The target is a bacterial cytotoxin: MRVARDPQFIREFTALPKTMQERATQKLALFLENPRHPSLRVKKMEGRGNVWEARITRDYRFTFEIIGDLCKLRRIGTHDILKRP

The starting nanobody, numbered sequentially along its chain, is: QVQLQESGGGLVQPGGSLRLSCSASGSTSNIYMVGWYRQALGKQRELVANIFLDLMIKYIDSVKGRFTISRDNAKNMVYLQMNSLKPEDTAVYFCNARALGSRFGGRGTQYWGQGTQVTVSS

Backbone model:
């Protein structure tokens, strides 16, 4: 498996508050090591092809796409990103 | 498989500087985190600094402002610039890389170098 980051993901990560960047890093590291961990609440988004969501905190999410052996990180932010994941 | 090789360790006086290098070879495309750990005699191995996804750098408090981690992806190199060295920095320093598993949902793997000795003594 390989991991890539969309330019939008990079911009949104950088725009997070510093404390949320640290929290997101912890959750992203957990996700890359063990994506089945229950706290991540990983689920596939209906009607969005290969797009998935995962939980950082109650209010923060990230989305990703699985393309063969590539995990592509798409969006990160509040749950509002789920409107356009 | 990933192979890591450290270099740049040695003996230095307090207040001195060293630059550690770590060369990564093999199947490096699945690495998502690189870092440096150290182990002093009689102590547990501890994180010194890491780089996560080229997005976030972390240092332990005792080295902040003195050590700088950096990465050259084109050369598959990781560096640790160590300034203002103190006797308490004496340890074996290990390069570490964490890689994704072979498939989604699979467990990842850690890779370690053999270590390089840093000794800070008058």
């Amino acid at each position: 498996m390989r991991v890539a980051r969309d330019p939008q993901f990079i911009r949104e990560f950088t725009a997070l508050p510093k404390t949320m960047q640290e929290r997101a890093t912890q959750k992203l590291a957990l996700f890359l090591e063990n994506p089945r961990h229950p706290s991540l609440r990983v689920k596939k988004m209906e009607g969005r092809g290969n797009v998935w969501e995962a939980r950082i905190t109650r209010d923060y999410r990230f989305t990703f796409e699985i393309i063969g052996d590539l995990c592509k990180l798409r969006r990160i932010g509040t749950h509002d990103i789920l409107k356009r994941p | 498989q990933v192979q890591l090789q450290e270099s740049g360790g040695g003996l230095v006086q307090p207040g001195g500087s060293l630059r550690l290098s770590c060369s990564a070879s093999g199947s490096t495309s699945n690495i998502y985190m690189v870092g440096w750990y150290r182990q002093a005699l009689g102590k547990q191995r501890e994180l010194v600094a890491n780089i996560f996804l080229d997005l976030m750098i972390k240092y332990i408090d005792s080295v902040k402002g003195r050590f700088t981690i950096s990465r050259d992806n084109a050369k598959n190199m990781v560096y640790l610039q160590m300034n203002s060295l103190k006797p308490e920095d004496t340890a074996v320093y290990f390069c570490n890389a964490r890689a994704l598993g072979s498939r989604f949902g699979g467990r990842g793997t850690q890779y370690w170098g053999q270590g390089t000795q840093v000794t800070v003594s008058s």

All structures and binding effects here are computer predictions, not measurements.

Q: What happens with Ser29 to Lys and Phe52 to His? In CDR1, Ser29 grazes target Arg2; in CDR2, Phe52 lies against the target's helical Thr25, Leu28, Ala29 and Leu32.

A: Predicted affinity falls sharply, and the pose changes. His52 meets target Phe13 and hydrogen-bonds to Thr25, while Lys29 finds no steady partner. A polar ring probably suits this largely hydrophobic patch poorly. The starting sequence remains the working design.

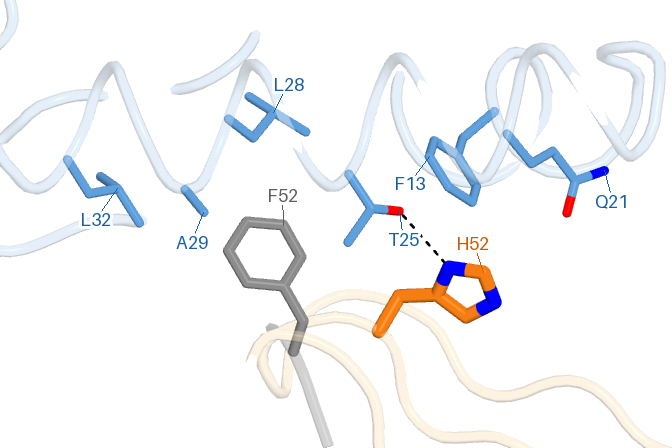
Phe52 to His near target Phe13, Thr25 and Leu32, with the old side chain gray, the new orange and target residues blue. Each close-up shows one of several predicted models, with close polar atoms joined by dashes; the text counts only contacts that most of the models share.

Q: What about Phe52 to Ser with Phe104 to Ile? In CDR3, Phe104 contacts target Met1, Phe31, Pro35, Phe64 and Ile66.

A: The variant ranks far worse, with no reliable pose. Removing both aromatic rings may leave their hydrophobic sites underfilled.

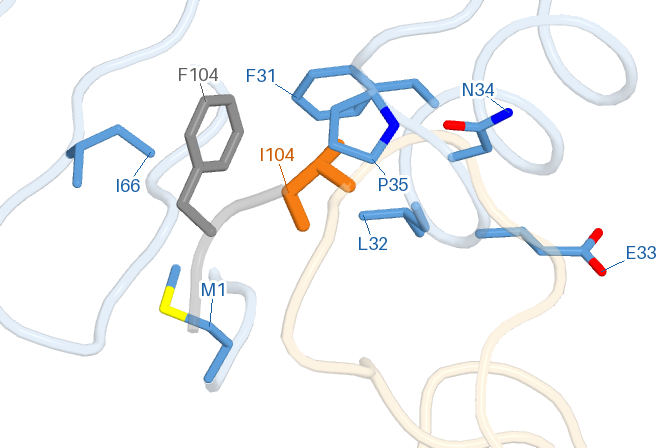
Phe104 to Ile, overlaid on the earlier pose, near target Met1, Phe31 and Ile66.

Q: How do Tyr32 to Asp and Leu53 to Asp fare? Both original residues touch target Leu32; Leu53 also contacts Val3 and hydrogen-bonds through its backbone to Arg5.

A: They underperform badly in silico. No convincing complex emerges, plausibly because burying carboxylates against hydrophobic side chains is costly.

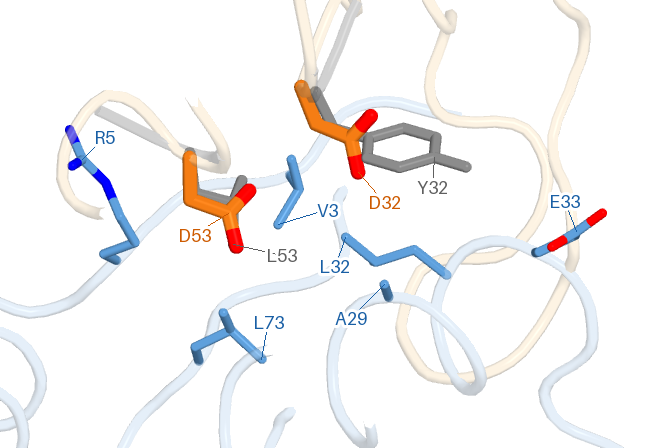
Leu53 to Asp and Tyr32 to Asp, overlaid on the earlier pose, near target Val3 and Leu32.

Q: What follows from Tyr32 to His, Phe52 to Tyr, Ser102 to Ala and Gly108 to Asp? The first two share target Leu32; the others brush Met1 and Glu33, respectively.

A: Predicted affinity is much lower. His32 keeps its contact, but Tyr52 loses target Thr25 and Leu28. The hydroxyl may fit poorly, and Asp108 brings negative charge near target Glu33.

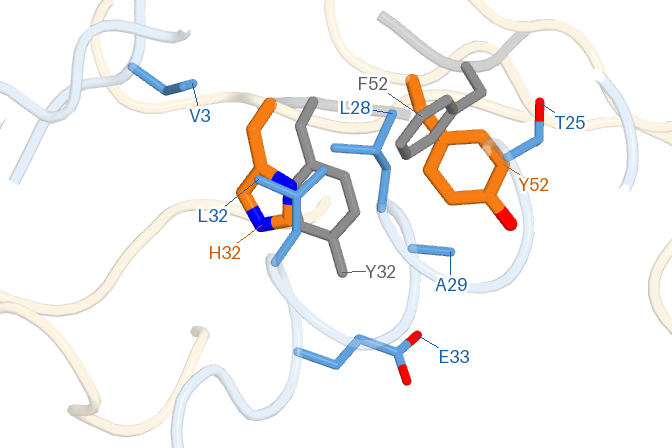
Phe52 to Tyr and Tyr32 to His near target Leu28, Ala29 and Leu32.

Q: And Ser102 to Pro with Phe104 to Met? Ser102 skims target Met1, while Phe104 occupies the hydrophobic patch around Phe31.

A: This variant ranks better and becomes the working design. Met104 keeps target Met1 and Phe31 and gains Leu32, but loses Pro35, Phe64 and Ile66. Binder Leu55 gains target Phe9. Proline may stiffen CDR3 while flexible methionine adapts, though their contributions cannot be separated.

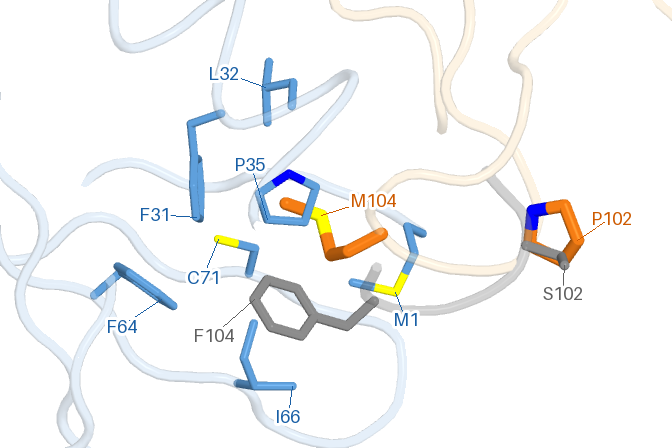
Phe104 to Met and Ser102 to Pro near target Met1, Phe31 and Leu32.

Q: What do Leu53 to Glu and Pro102 to Val do? Leu53 sits against target Val3 and Leu32; Pro102 grazes Met1.

A: They are expected to reduce affinity greatly, and the pose is uncertain. As with aspartate, an acid at 53 probably clashes with its hydrophobic surroundings.

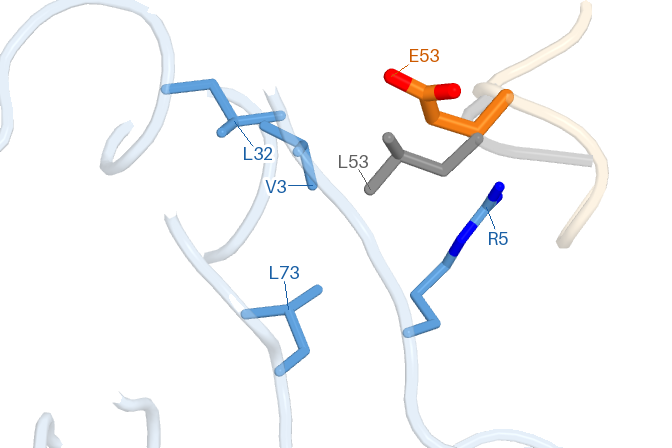
Leu53 to Glu near target Val3, Arg5 and Leu32.

Q: How about Gly101 to Phe and Arg103 to Leu? Gly101 forms a backbone hydrogen bond with target Met1, which Arg103 only brushes.

A: Predicted affinity falls steeply. The bond survives, binder Leu100 loses target Arg2, and binder Arg98 gains a salt bridge to Glu33. These contacts hardly explain the drop; the loop may need glycine's backbone freedom.

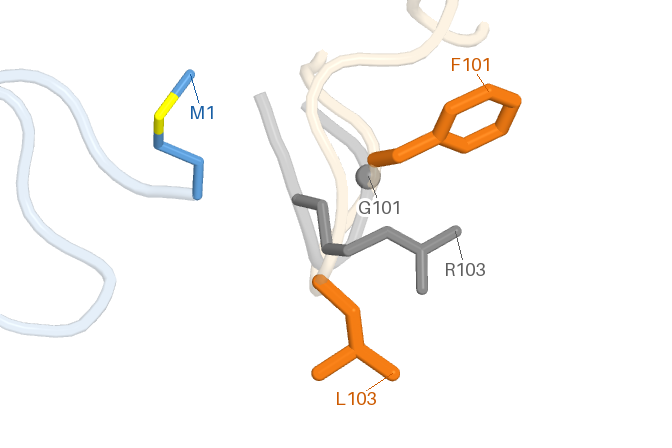
Gly101 to Phe and Arg103 to Leu beside target Met1.

Q: What comes of Tyr32 to Phe, Arg98 to Lys, Leu100 to Ile and Gln110 to Arg? Tyr32 touches target Leu32 and hydrogen-bonds to Glu33, which Arg98 skims. Leu100 contacts target Met1, Arg2 and Leu32; Gln110 has no steady partner.

A: The combination outperforms the working design in silico and replaces it. Phe32 rests on target Ala29, Leu32 and Glu33, and Arg110 forms a salt bridge with Glu33. Ile100 and Lys98 keep their predecessors' contacts, and Pro102 gains a backbone bond to target Met1. The new charge pair plausibly compensates for the lost hydroxyl, though no mutation is isolated.

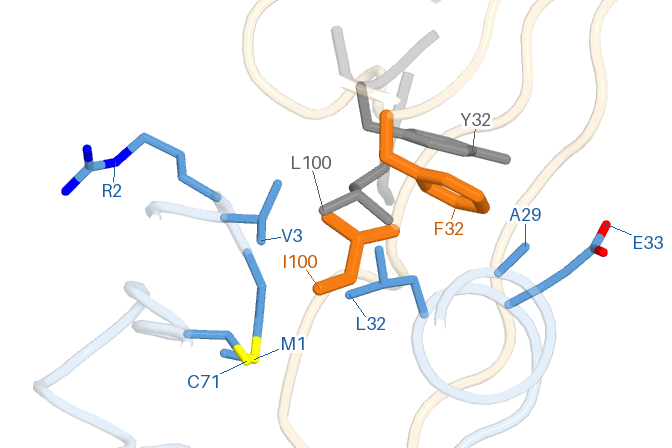
Leu100 to Ile and Tyr32 to Phe near target Met1, Leu32 and Glu33.

Q: What about Phe52 to Leu with Gly105 to Phe? Phe52 spans target Thr25 to Leu32, and Gly105's backbone hydrogen-bonds to Arg36.

A: The variant ranks worse. Phe105 adds contacts including target Pro35, Trp52 and Phe64, but Leu52 loses target Leu32, and binder Asp54 loses its salt bridge to Arg5. Leucine may be too small to replace the ring.

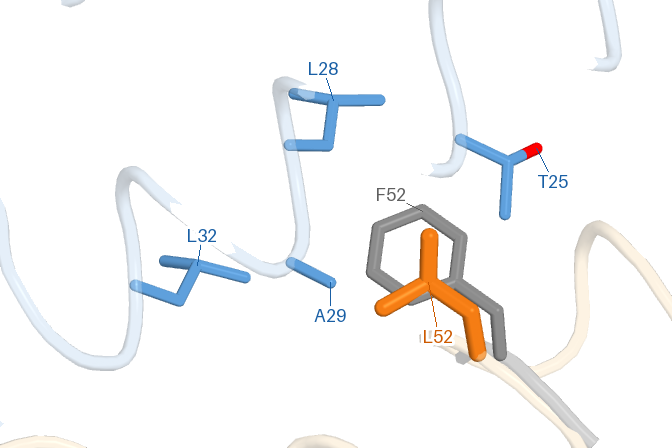
Phe52 to Leu near target Thr25, Leu28, Ala29 and Leu32.

Q: How do Met56 to Thr, Gly101 to Ser, Arg103 to Trp and Gly108 to Ile fare? Met56 contacts target Phe13, Gln21 and Glu22. The glycines make backbone bonds to target Met1 and Glu33, respectively, and Arg103 grazes Met1.

A: Predicted affinity is far lower, with no dependable pose. Threonine may lack methionine's reach, and replacing glycines could distort CDR3.

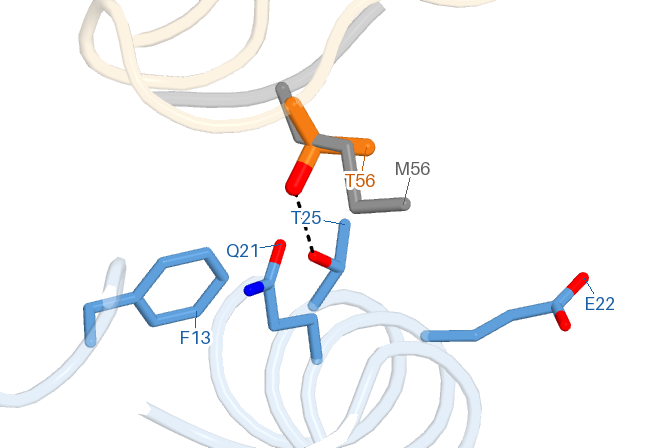
Met56 to Thr near target Phe13, Gln21 and Glu22.

Q: What if Asn30 to Tyr accompanies Phe52 to Leu? Asn30 brushes target Met1, while Phe52 covers the helix patch.

A: The pair underperforms in silico. Tyr30 reaches target Arg2 and Val3, but Leu52 misses Leu28 and Leu32, and the Asp54 salt bridge disappears. Both Leu52 variants thus suggest that hydrophobicity alone is insufficient there.

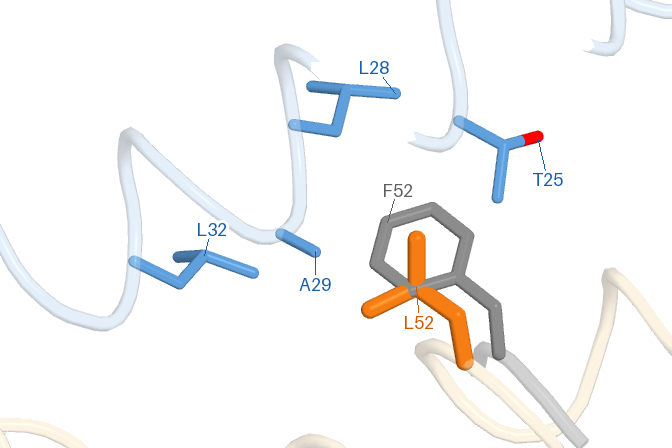
Phe52 to Leu beside target Thr25, Leu28, Ala29 and Leu32.

Q: And Phe52 to Met, Asp54 to Val, Arg103 to Trp and Gly108 to Ser? In order, the originals cover the helix patch, pair with target Arg5, skim Met1 and bond to Glu33's backbone.

A: This ranks much worse and yields no trustworthy pose. Losing the ring and salt bridge together may contribute, as may changes to CDR3.

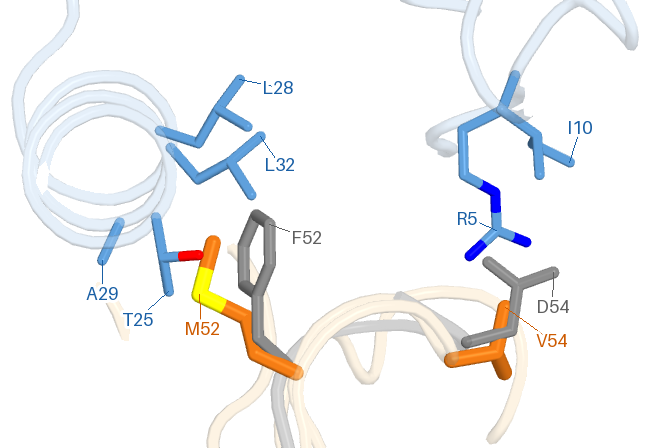
Phe52 to Met and Asp54 to Val near target Arg5, Leu28 and Leu32.

Q: What results from Ile100 to Asn, Arg103 to Gly, Gly105 to Lys and Gly108 to Leu? Ile100 contacts target Met1, Arg2 and Leu32, and Arg103 grazes Met1. The glycines make backbone bonds to target Arg36 and Glu33, respectively.

A: Predicted affinity falls. Asn100 hydrogen-bonds to target Met1 but loses Arg2 and Leu32. Both glycine bonds vanish, although Gly103 bonds to target Asp69 and Leu108 touches Glu33. The new contacts apparently cannot repay the losses.

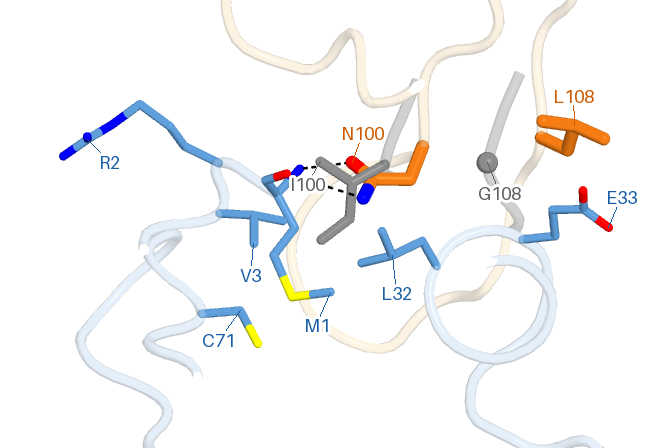
Ile100 to Asn and Gly108 to Leu near target Met1, Leu32 and Glu33.

Q: How about Leu55 to Glu and Gly105 to Arg? Leu55 lies on target Ile10 and Phe13; Gly105 bonds to Arg36.

A: They are expected to reduce affinity substantially. Glu55 trades its hydrophobic contacts for a salt bridge to target Arg5, while Arg105 sits beside target Arg36, where like charges probably repel.

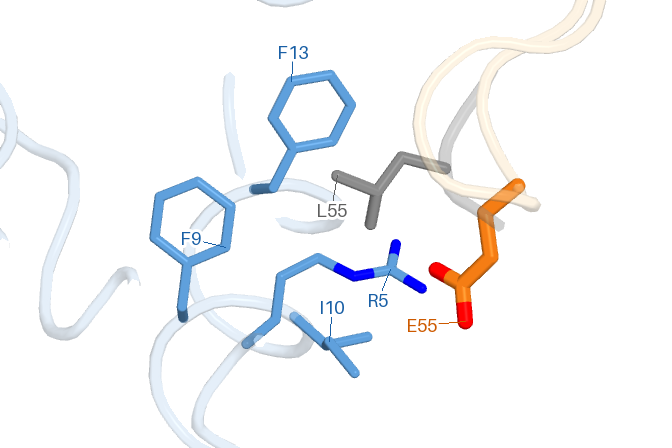
Leu55 to Glu near target Arg5, Ile10 and Phe13.

Q: What happens with Ser29 to Tyr and Gly106 to Glu? Ser29 lightly touches target Arg2, and Gly106 skims Glu33 and Pro35.

A: Predicted affinity rises, making this the working design. Tyr29 settles against target Arg2, while Glu106 stays peripheral. Binder Leu53 and Ile100 gain target Val3. An aromatic ring suits arginine's side chain and may help, though it is not tested alone.

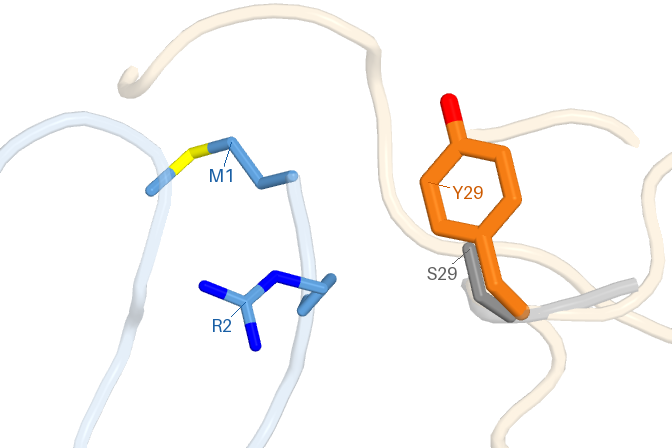
Ser29 to Tyr near target Met1 and Arg2.

Q: What about Asp54 to Glu, Leu55 to Ala, Ile100 to Met and Glu106 to Asp? Asp54 pairs with target Arg5, and Leu55 contacts Phe9, Ile10 and Phe13. Ile100 touches target Met1, Val3 and Leu32; Glu106 brushes Glu33 and Pro35.

A: Predicted affinity is about unchanged, so the working design stays. Glu54 and Ala55 lose their predecessors' main contacts, while Met100 adds target Arg2. Either those losses matter little or gains offset them.

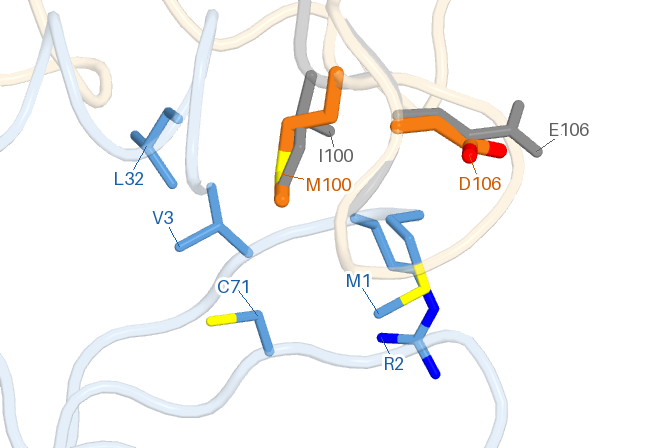
Ile100 to Met and Glu106 to Asp, with target Met1, Arg2, Val3 and Leu32.

The best design ranks far better than the start and has a confidently predicted interface. It carries Ser29 to Tyr, Tyr32 to Phe, Arg98 to Lys, Leu100 to Ile, Ser102 to Pro, Phe104 to Met, Gly106 to Glu and Gln110 to Arg: QVQLQESGGGLVQPGGSLRLSCSASGSTYNIFMVGWYRQALGKQRELVANIFLDLMIKYIDSVKGRFTISRDNAKNMVYLQMNSLKPEDTAVYFCNAKAIGPRMGERGTRYWGQGTQVTVSS

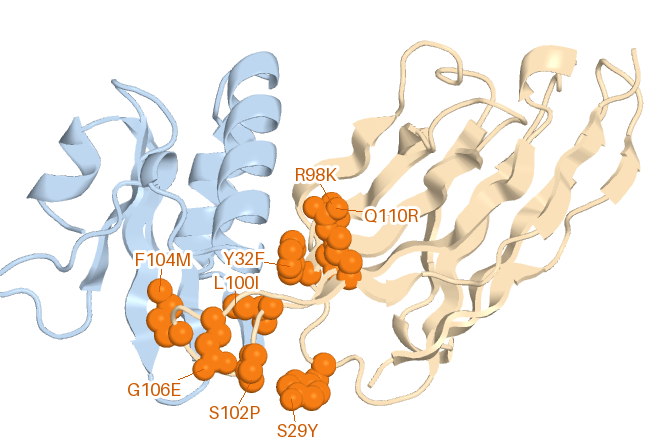
The final complex, with the target pale blue, the binder pale orange and mutated side chains as orange spheres.

For this target, the predictions favor a hydrophobic center. Binder Phe52 and Phe32 cover the helix around target Leu32, nonpolar residues at 53 and 100 meet Val3, Met56 reaches Phe13, and Met104 lies against Phe31, Phe64 and Ile66. At the edges, they favor Tyr29 against target Arg2 and Arg110 paired with Glu33. Binder Gly101, Pro102, Gly105 and Gly108 supply backbone hydrogen bonds, while Asp54 and Leu55 appear more negotiable.

The predictions argue against replacing Phe52, Arg103 or those glycines, placing acids at 32, 53 or 55, or setting positive charge beside target Arg36. Because mutations always come in groups, each preference remains an inference.